# Reading an antibody interface on an ester cyclase

The target is an ester cyclase from the Terrabacteria group: MATDYAAIFQRAIDEAFSRGDLKAVDTYFMPNFIEHEPGPGQGKGREGVKIIITAIRTAFPDLRVTVRDSGVSGDKLWARVEFSGTNTGEMMGKPPTGKRATFEALDCVRFEGDKLAEHWGAIDMFGLLIQLGHIPAPAPPVPIQ

The starting binder is an antibody Fv: VH: EVQLVESGGGLVQPGGSLRLSCAASGFTFDINLMHWVRQAPGKGLEWVGWINPYNGATDYADSVKGRFTISADTSKNTAYLQMNSLRAEDTAVYYCARQGMILDYWGQGTLVTVSS VL: DIQMTQSPSSLSASVGDRVTITCRASQDISDDLAWYQQKPGKAPKLLIYSASTLESGVPSRFSGSGSGTDFTLTISSLQPEDFATYYCQQYDSPRLTFGQGTKVEIK

This is the structural model for those sequences.
């Protein structure tokens, strides 16, 4: 039974991302972890996960990550995940804005036993950049008349 | 283990200055927001300000803005609170705290007394 | 800034009593609320975050509830070590604010 994938995922996210305790990556992730959506300079394996957490927390040192919903199919967990924090550091070459942002990702994680082995995902980067004021909100696709 | 140790408290005259230090260990210092929180004798907790140790960005409570400056030295894993133009109402125990989930680790506090 | 109002400011209770402390925010803060316990001469200790999630190592007799503007800390069966001052604190804004505190005293 894949009873606690959601519980394991929630603990891994809390410890590694929300608390910034990078040693939790060694606890919850396979050494040869596979990332299909690598961030800039992420590199391979679970060491790459530490690089991405560091980058996100550089931009949002008050980062909070919350699993809002999830489902299990076979050896995979599918989750809707919410990120929030205040942009007080550099993000992807852009200067800090001082603005608070809340944005979501959809994640799929394959487990091997009780460890995270492989990840696919999509993050609402467009919504984030709008909230930070880096790009304007898009016009509606048809005239509002 | 996460540790935060404040130092630099003492007795100072009104209008004087004092610099507090918060030495941190056991976590990655520059990816956690650092806060100063104070507590006047017999009173509640009052947020003073925060610093992003990576880039030095700060924000302050209105009661201290313009008089207090938070800084950090990531090579020493240390945050600082420079207090200028001190007033009697600044008398308090000053705590530093790291922001993980929220303020999950606090130092022991250091007492600042502003008295003539 | 977001104002946090605790009630009561103090209460007297006996070991074994159920204790309830409330906290009201001046605007909707979703579930971005923490509770702290502070004993005399000590730093505050985080008890609850996200309104209802217990910090690791906190006894299960502590519970939190609420969302939006109204929040409650409950101690189901008060123990001798629970006589302390309790603070709520919002973090919906990075400009943190605390309630004024609730002192729980022995009757």
């Amino acid at each position: 039974m894949a009873t606690d994938y959601a519980a394991i995922f929630q603990r891994a996210i809390d410890e590694a991302f929300s608390r910034g305790d990078l040693k939790a990556v060694d606890t919850y992730f396979m050494p040869n972890f596979i990332e299909h959506e690598p961030g800039p300079g992420q590199g391979k394996g679970r060491e790459g996960v530490k690089i991405i957490i560091t980058a996100i927390r550089t931009a949002f040192p008050d980062l909070r990550v919350t699993v809002r919903d999830s489902g299990v199919s076979g050896d995979k967990l599918w989750a809707r995940v919410e990120f929030s924090g205040t942009n007080t550091g550099e993000m992807m070459g852009k200067p800090p804005t001082g603005k608070r942002a809340t944005f979501e990702a959809l994640d799929c994680v394959r487990f091997e036993g009780d460890k995270l082995a492989e990840h696919w995902g999509a993050i609402d980067m467009f919504g984030l950049l709008i909230q930070l004021g880096h790009i304007p909100a898009p016009a509606p696709p048809v005239p509002i008349q | 283990e996460v540790q935060l140790v404040e130092s630099g408290g003492g007795l100072v005259q009104p209008g004087g200055s004092l610099r507090l230090s918060c030495a941190a260990s056991g976590f990655t210092f520059d990816i956690n927001l650092m806060h100063w929180v104070r507590q006047a004798p017999g009173k509640g907790l009052e947020w003073v300000g925060w610093i992003n140790p990576y880039n030095g960005a700060t924000d302050y409570a209105d009661s201290v803005k313009g008089r207090f400056t938070i800084s950090a030295d990531t090579s020493k894993n240390t945050a600082y609170l420079q207090m200028n133009s001190l007033r009697a109402e600044d008398t308090a125990v000053y705590y530093c705290a790291r922001q993980g989930m929220i303020l999950d680790y606090w130092g022991q506090g250091t007492l600042v007394t502003v008295s003539s | 800034d977001i104002q946090m109002t605790q009630s009561p400011s103090s209460l007297s209770a006996s070991v074994g009593d159920r204790v309830t402390i409330t906290c009201r925010a001046s605007q909707d803060i979703s579930d971005d609320l923490a509770w702290y316990q502070q004993k005399p001469g000590k730093a505050p200790k985080l008890l609850i975050y996200s309104a209802s999630t217990l910090e690791s190592g906190v006894p299960s007799r502590f519970s939190g509830s609420g969302s939006g503007t109204d929040f409650t800390l409950t101690i189901s069966s008060l123990q001798p070590e629970d006589f302390a001052t309790y603070y709520c604190q919002q973090y919906d804004s990075p400009r943190l604010t605390f309630g004024q505190g609730t002192k729980v005293e022995i009757k």

Binder residues are marked HC for the heavy chain or LC for the light chain, and numbering is sequential along each chain. The structures are computed, and the effect of each change is inferred from how a model rates the predicted interface, so nothing here is measured.

The site spans helices, strands and loops, and is rich in arginine. At the start, target R19 forms salt bridges with HC D104 and LC E55, while target R64 pairs with LC D31 and LC D32. Target R57 and R100 hydrogen-bond to the binder's backbone. Target T54, T58, P61, T86 and T88 offer uncharged surfaces for packing.

## Around target R19 and R100

Problem: Should HC N32→Y, in CDR-H1, be considered a downgrade from the starting design, our first baseline?

Solution: Yes, a predicted downgrade. The asparagine only grazes target R19, R57 and P61, yet with tyrosine the model cannot place the binder reliably. A large ring may not fit among those neighbours. We keep asparagine.

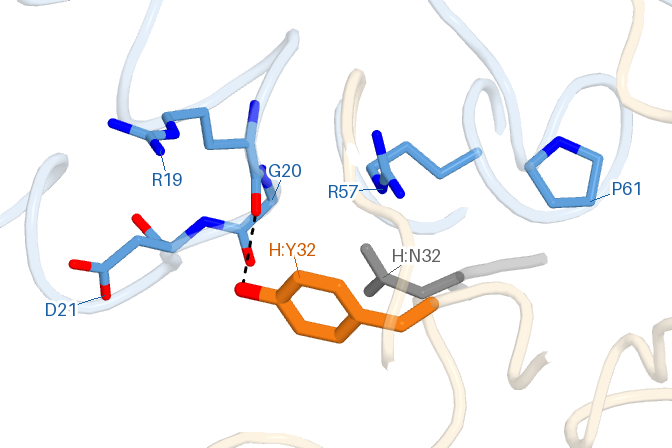
HC N32→Y near target R19, R57 and P61, with the old side chain gray, the new one orange and target residues blue. In every panel, a dashed line is a polar contact in that particular model; the description keeps to bonds found in a majority of the models.

Problem: What does HC M101→D, in CDR-H3, do to binding?

Solution: It is predicted to weaken binding. Methionine lies against target D14, S18 and R19, while the aspartate variant has no dependable pose. A short acidic side chain may sit poorly near target D14 in this baseline, though that is only an inference. Methionine stays.

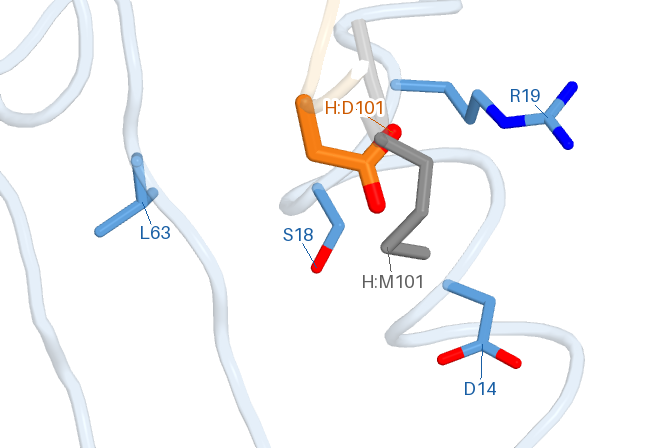
HC M101→D beside target D14, S18 and R19.

Problem: In what direction, if any, would LC D92→R, in CDR-L3, move binding?

Solution: Upward, in the prediction. Both residues hydrogen-bond to target R100 through their backbone, and arginine also packs against it. Two positive charges now sit close together, but arginines have broad, flat ends and long stems, and the added packing may outweigh the repulsion. The change joins the baseline.

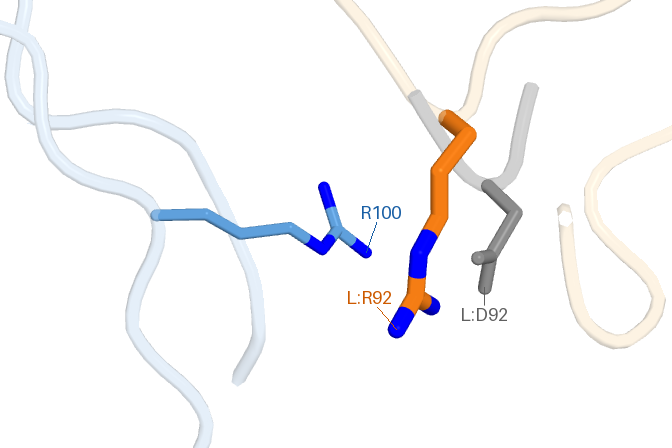
LC D92→R beside target R100.

## The heavy-chain loops near target R57

Problem: Plainly, does HC I31→D, in CDR-H1, help or harm binding?

Solution: It harms predicted binding greatly. Isoleucine rests on target G20, L22, T54 and R57, and its backbone hydrogen-bonds to that arginine. With aspartate, no convincing complex emerges. A charge probably serves poorly where a nonpolar side chain covers the surface, and the baseline stands.

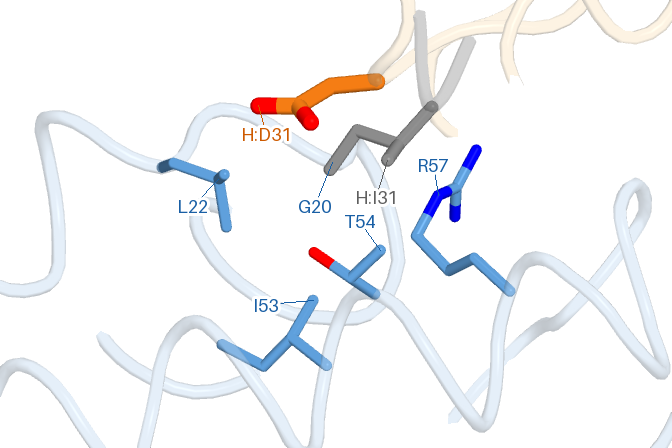
HC I31→D, laid onto the earlier design's pose, with target G20, L22, T54 and R57.

Problem: Is HC N52→G, in CDR-H2, a downgrade from the baseline?

Solution: Yes, and a large one by the model's estimate. Asparagine hydrogen-bonds to the backbone of target T58 and leans on target P61. Glycine has no side chain for either job and may loosen the loop, which could explain why the binder's placement becomes uncertain. We retain asparagine.

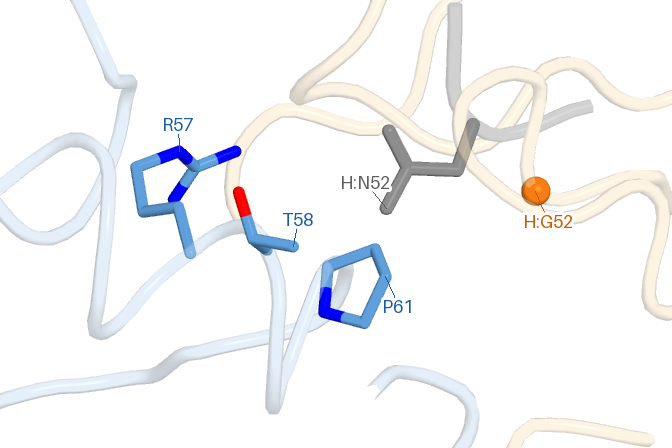
HC N52→G near target R57, T58 and P61.

Problem: What happens to binding with HC G100→A, in CDR-H3?

Solution: Predicted binding becomes much stronger. Glycine scarcely reaches target S18 and R19, whereas alanine packs against the arginine. Elsewhere, HC N32 gains a hydrogen bond to target R57 and loses one to the backbone of target R19. HC N52 gains bonds to the backbone and side chain of target T88, while HC T28 leaves target L22 and HC I31 leaves target G20.

One methyl group seems to fill a gap and reseat the neighbouring loops, perhaps also by stiffening CDR-H3. We carry it forward alongside LC D92→R.

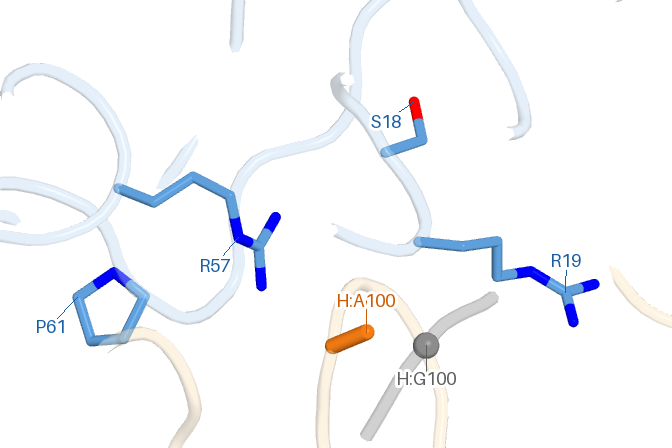
HC G100→A among target S18, R19, R57 and P61.

## The light chain at target T86 and R19

Problem: Which way, if at all, would LC P94→G, in CDR-L3, move binding?

Solution: Sharply downward, the model predicts. Proline sits against target T86, but glycine holds no consistent contact, and LC R92 also loses its packing on target R100. The rigid ring probably both supplies a surface and shapes the loop for its neighbour. Proline stays.

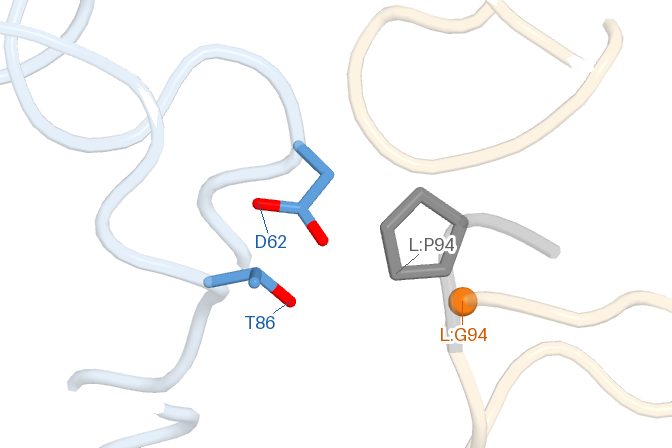
LC P94→G near target D62 and T86.

Problem: Does LC Y49→R, in the framework, help or harm?

Solution: It does great harm to modelled binding. Tyrosine merely brushes target R19. Arginine makes a salt bridge with target D14, but brings its positive charge close to target R19, whose backbone loses a hydrogen bond from HC R98. A new salt bridge apparently cannot pay for disturbing so well connected a residue. We keep tyrosine.

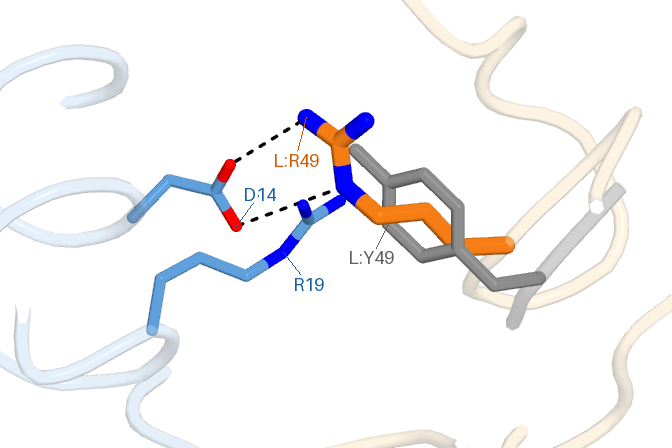
LC Y49→R beside target D14 and R19.

## The helix bearing target T54 and T58

Problem: Should we count HC I31→G as a downgrade?

Solution: Yes, a severe predicted downgrade. The backbone hydrogen bond to target R57 survives, but the packing against target T54 and R57 disappears, and HC N52 loses a hydrogen bond to target T88. Together with the aspartate round, this suggests that the position needs nonpolar bulk. Isoleucine remains.

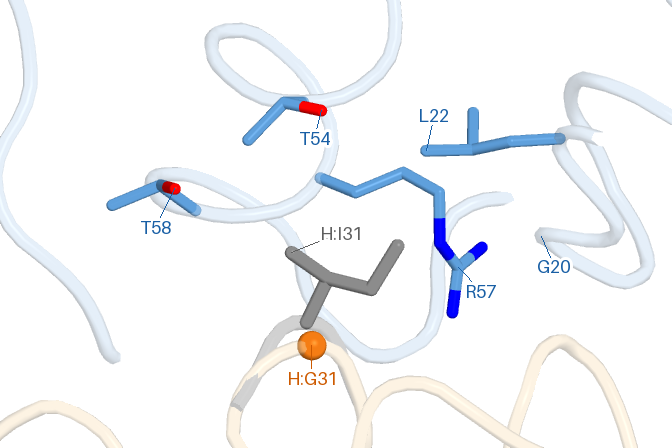
HC I31→G near target L22, T54 and R57.

Problem: What does HC Y54→N, in CDR-H2, do to binding?

Solution: It strengthens predicted binding. Tyrosine packs against target T58, while asparagine hardly meets it, so the contacts do not explain the gain. The change enters the baseline with LC D92→R and HC G100→A.

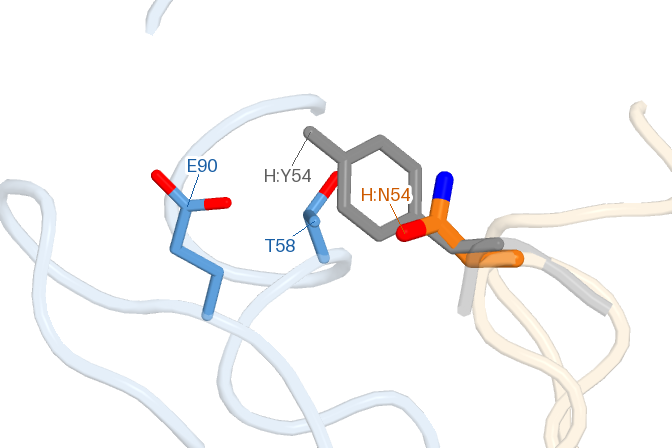
HC Y54→N with target T58 and E90.

## Around target R64

Problem: In what direction, if any, would HC M101→E move binding?

Solution: Predicted binding stays put. In this baseline, methionine packs against target S18 and R64 and shares a backbone-to-backbone hydrogen bond with the serine. Glutamate keeps all of this and adds a salt bridge to target R64. The cost of drawing a charge out of water may cancel the attraction. The baseline is unchanged.

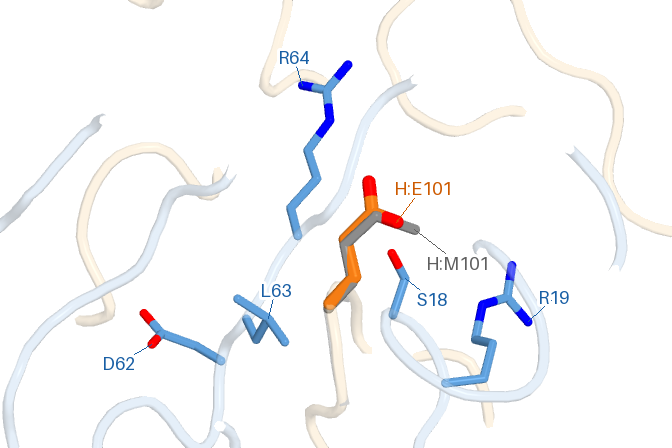
HC M101→E near target S18, R19 and R64.

Problem: Is LC S50→P, in CDR-L2, a help or a harm?

Solution: A harm to predicted binding. Serine hydrogen-bonds to target R64, and proline only rests against it. LC Y49 gains packing and a hydrogen bond with target R19, but these seem not to offset the lost polar bond, or perhaps proline's constraint on the backbone. We keep serine.

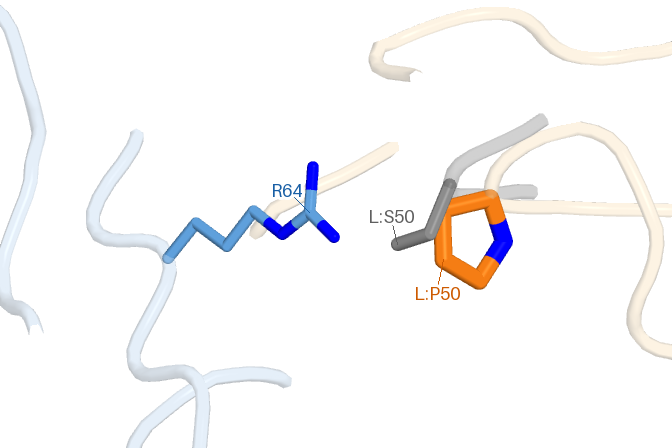
LC S50→P beside target R64.

Problem: Would HC M101→A be a downgrade from the baseline?

Solution: No, essentially a lateral move in the prediction. Alanine preserves the backbone bond to target S18 and the packing against target S18 and R64, while HC L33 gains contact with target D62. Methionine stays, but its length appears dispensable. The aspartate round uses an earlier baseline with different contacts, so its loss may reflect that setting or aspartate's particular geometry.

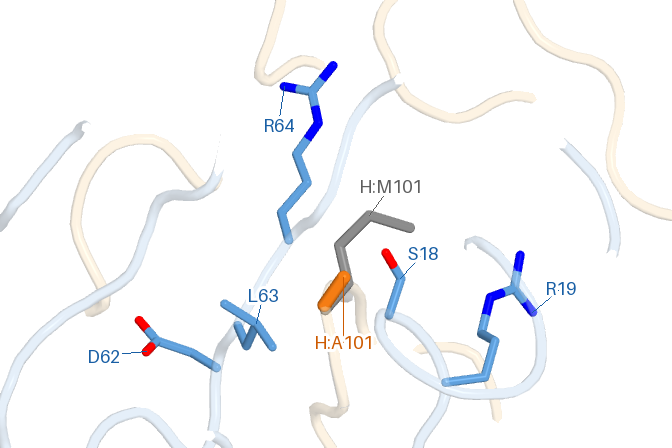
HC M101→A near target S18, D62 and R64.

Problem: What does LC D31→E, in CDR-L1, do to binding?

Solution: Nothing notable; computed binding holds steady. Aspartate forms a salt bridge with target R64, and the longer glutamate reaches target R68 as well. Its extra flexibility may offset the extra pairing. Aspartate remains in the baseline.

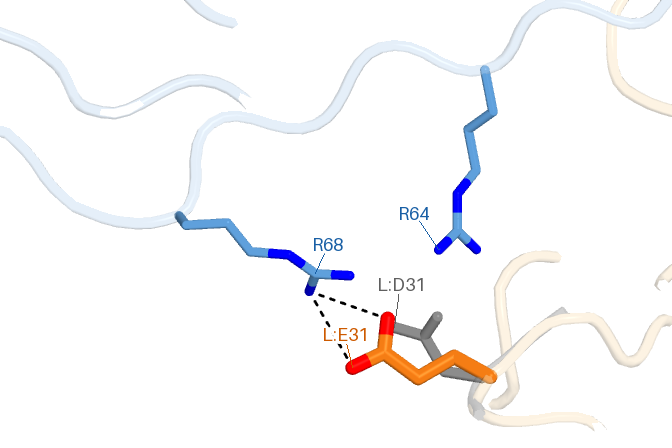
LC D31→E with target R64 and R68.

## The helical surfaces at target R57 and R19

Problem: Which way, if any, would HC I31→L move binding?

Solution: Neither way, by the model's estimate. Leucine keeps the backbone bond and packing at target R57 and also contacts target T54. HC L33 gains packing against target D62, while HC N32 loses its hydrogen bond to target R57. A similar nonpolar side chain seems to do the same job, and we stay with isoleucine.

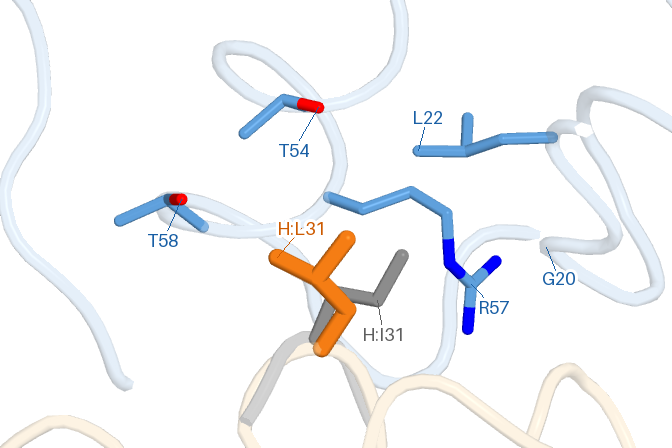
HC I31→L near target L22, T54 and R57.

Problem: Plainly, does LC Y49→W help or harm binding?

Solution: Neither, really, as predicted. Both rings make only glancing contact with target D14 and R19. Set beside the arginine round, this suggests that the position tolerates added bulk better than positive charge. Tyrosine stays.

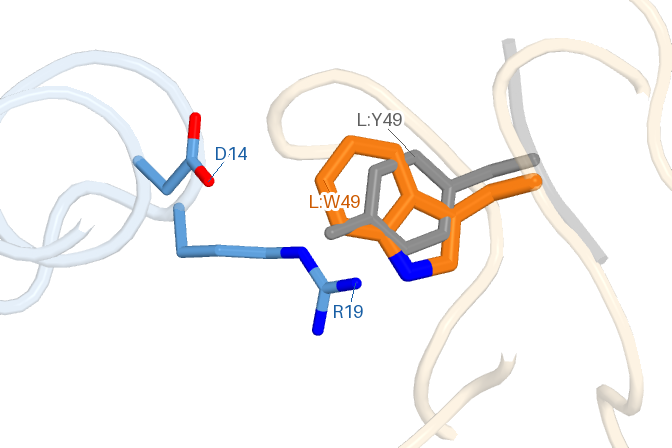
LC Y49→W beside target D14 and R19.

## The whole interface

The best design combines LC D92→R + HC G100→A + HC Y54→N. It is predicted to bind far better than the start, and its interface is modelled with confidence.

Its sequence is: VH: EVQLVESGGGLVQPGGSLRLSCAASGFTFDINLMHWVRQAPGKGLEWVGWINPNNGATDYADSVKGRFTISADTSKNTAYLQMNSLRAEDTAVYYCARQAMILDYWGQGTLVTVSS VL: DIQMTQSPSSLSASVGDRVTITCRASQDISDDLAWYQQKPGKAPKLLIYSASTLESGVPSRFSGSGSGTDFTLTISSLQPEDFATYYCQQYRSPRLTFGQGTKVEIK

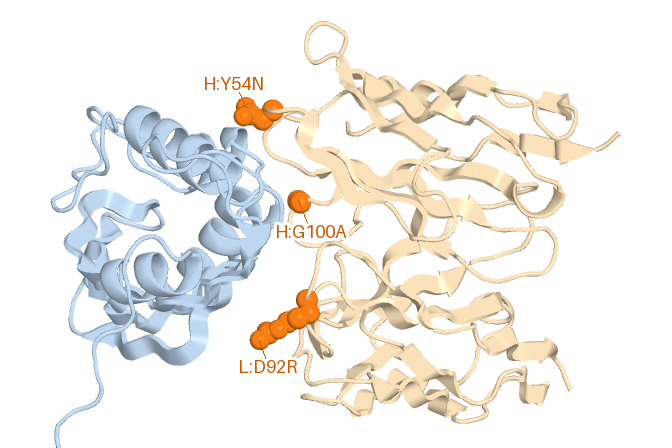
The final complex, with the target pale blue, the binder pale orange and the side chains that differ from the start as orange spheres.

What, then, does this target want from a binder? The predictions favor a design that meets its arginines with both polar partners and close packing. Target R19 pairs with HC D104 and LC E55, and alanine beside it at HC 100 is much preferred to glycine. Target R64 pairs with LC D31 and LC D32, with either acid serving at LC 31, and favors a hydrogen-bonding serine over proline at LC 50. Against target R100, arginine at LC 92 outperforms aspartate despite the like charge.

The predictions also favor a branched nonpolar side chain at HC 31 against target R57, asparagine at HC 52 bonding to target T88, and proline at LC 94 against target T86. Asparagine is preferred to tyrosine at HC 54. HC 101 accepts methionine, glutamate or alanine, each keeping the backbone bond to target S18, and LC 49 accepts tyrosine or tryptophan.

They disfavor glycine at HC 31, HC 52 and LC 94, aspartate at HC 31, and arginine at LC 49. At least in the starting design, they also disfavor tyrosine at HC 32 and aspartate at HC 101. An added salt bridge is not enough by itself to improve predicted binding at this site.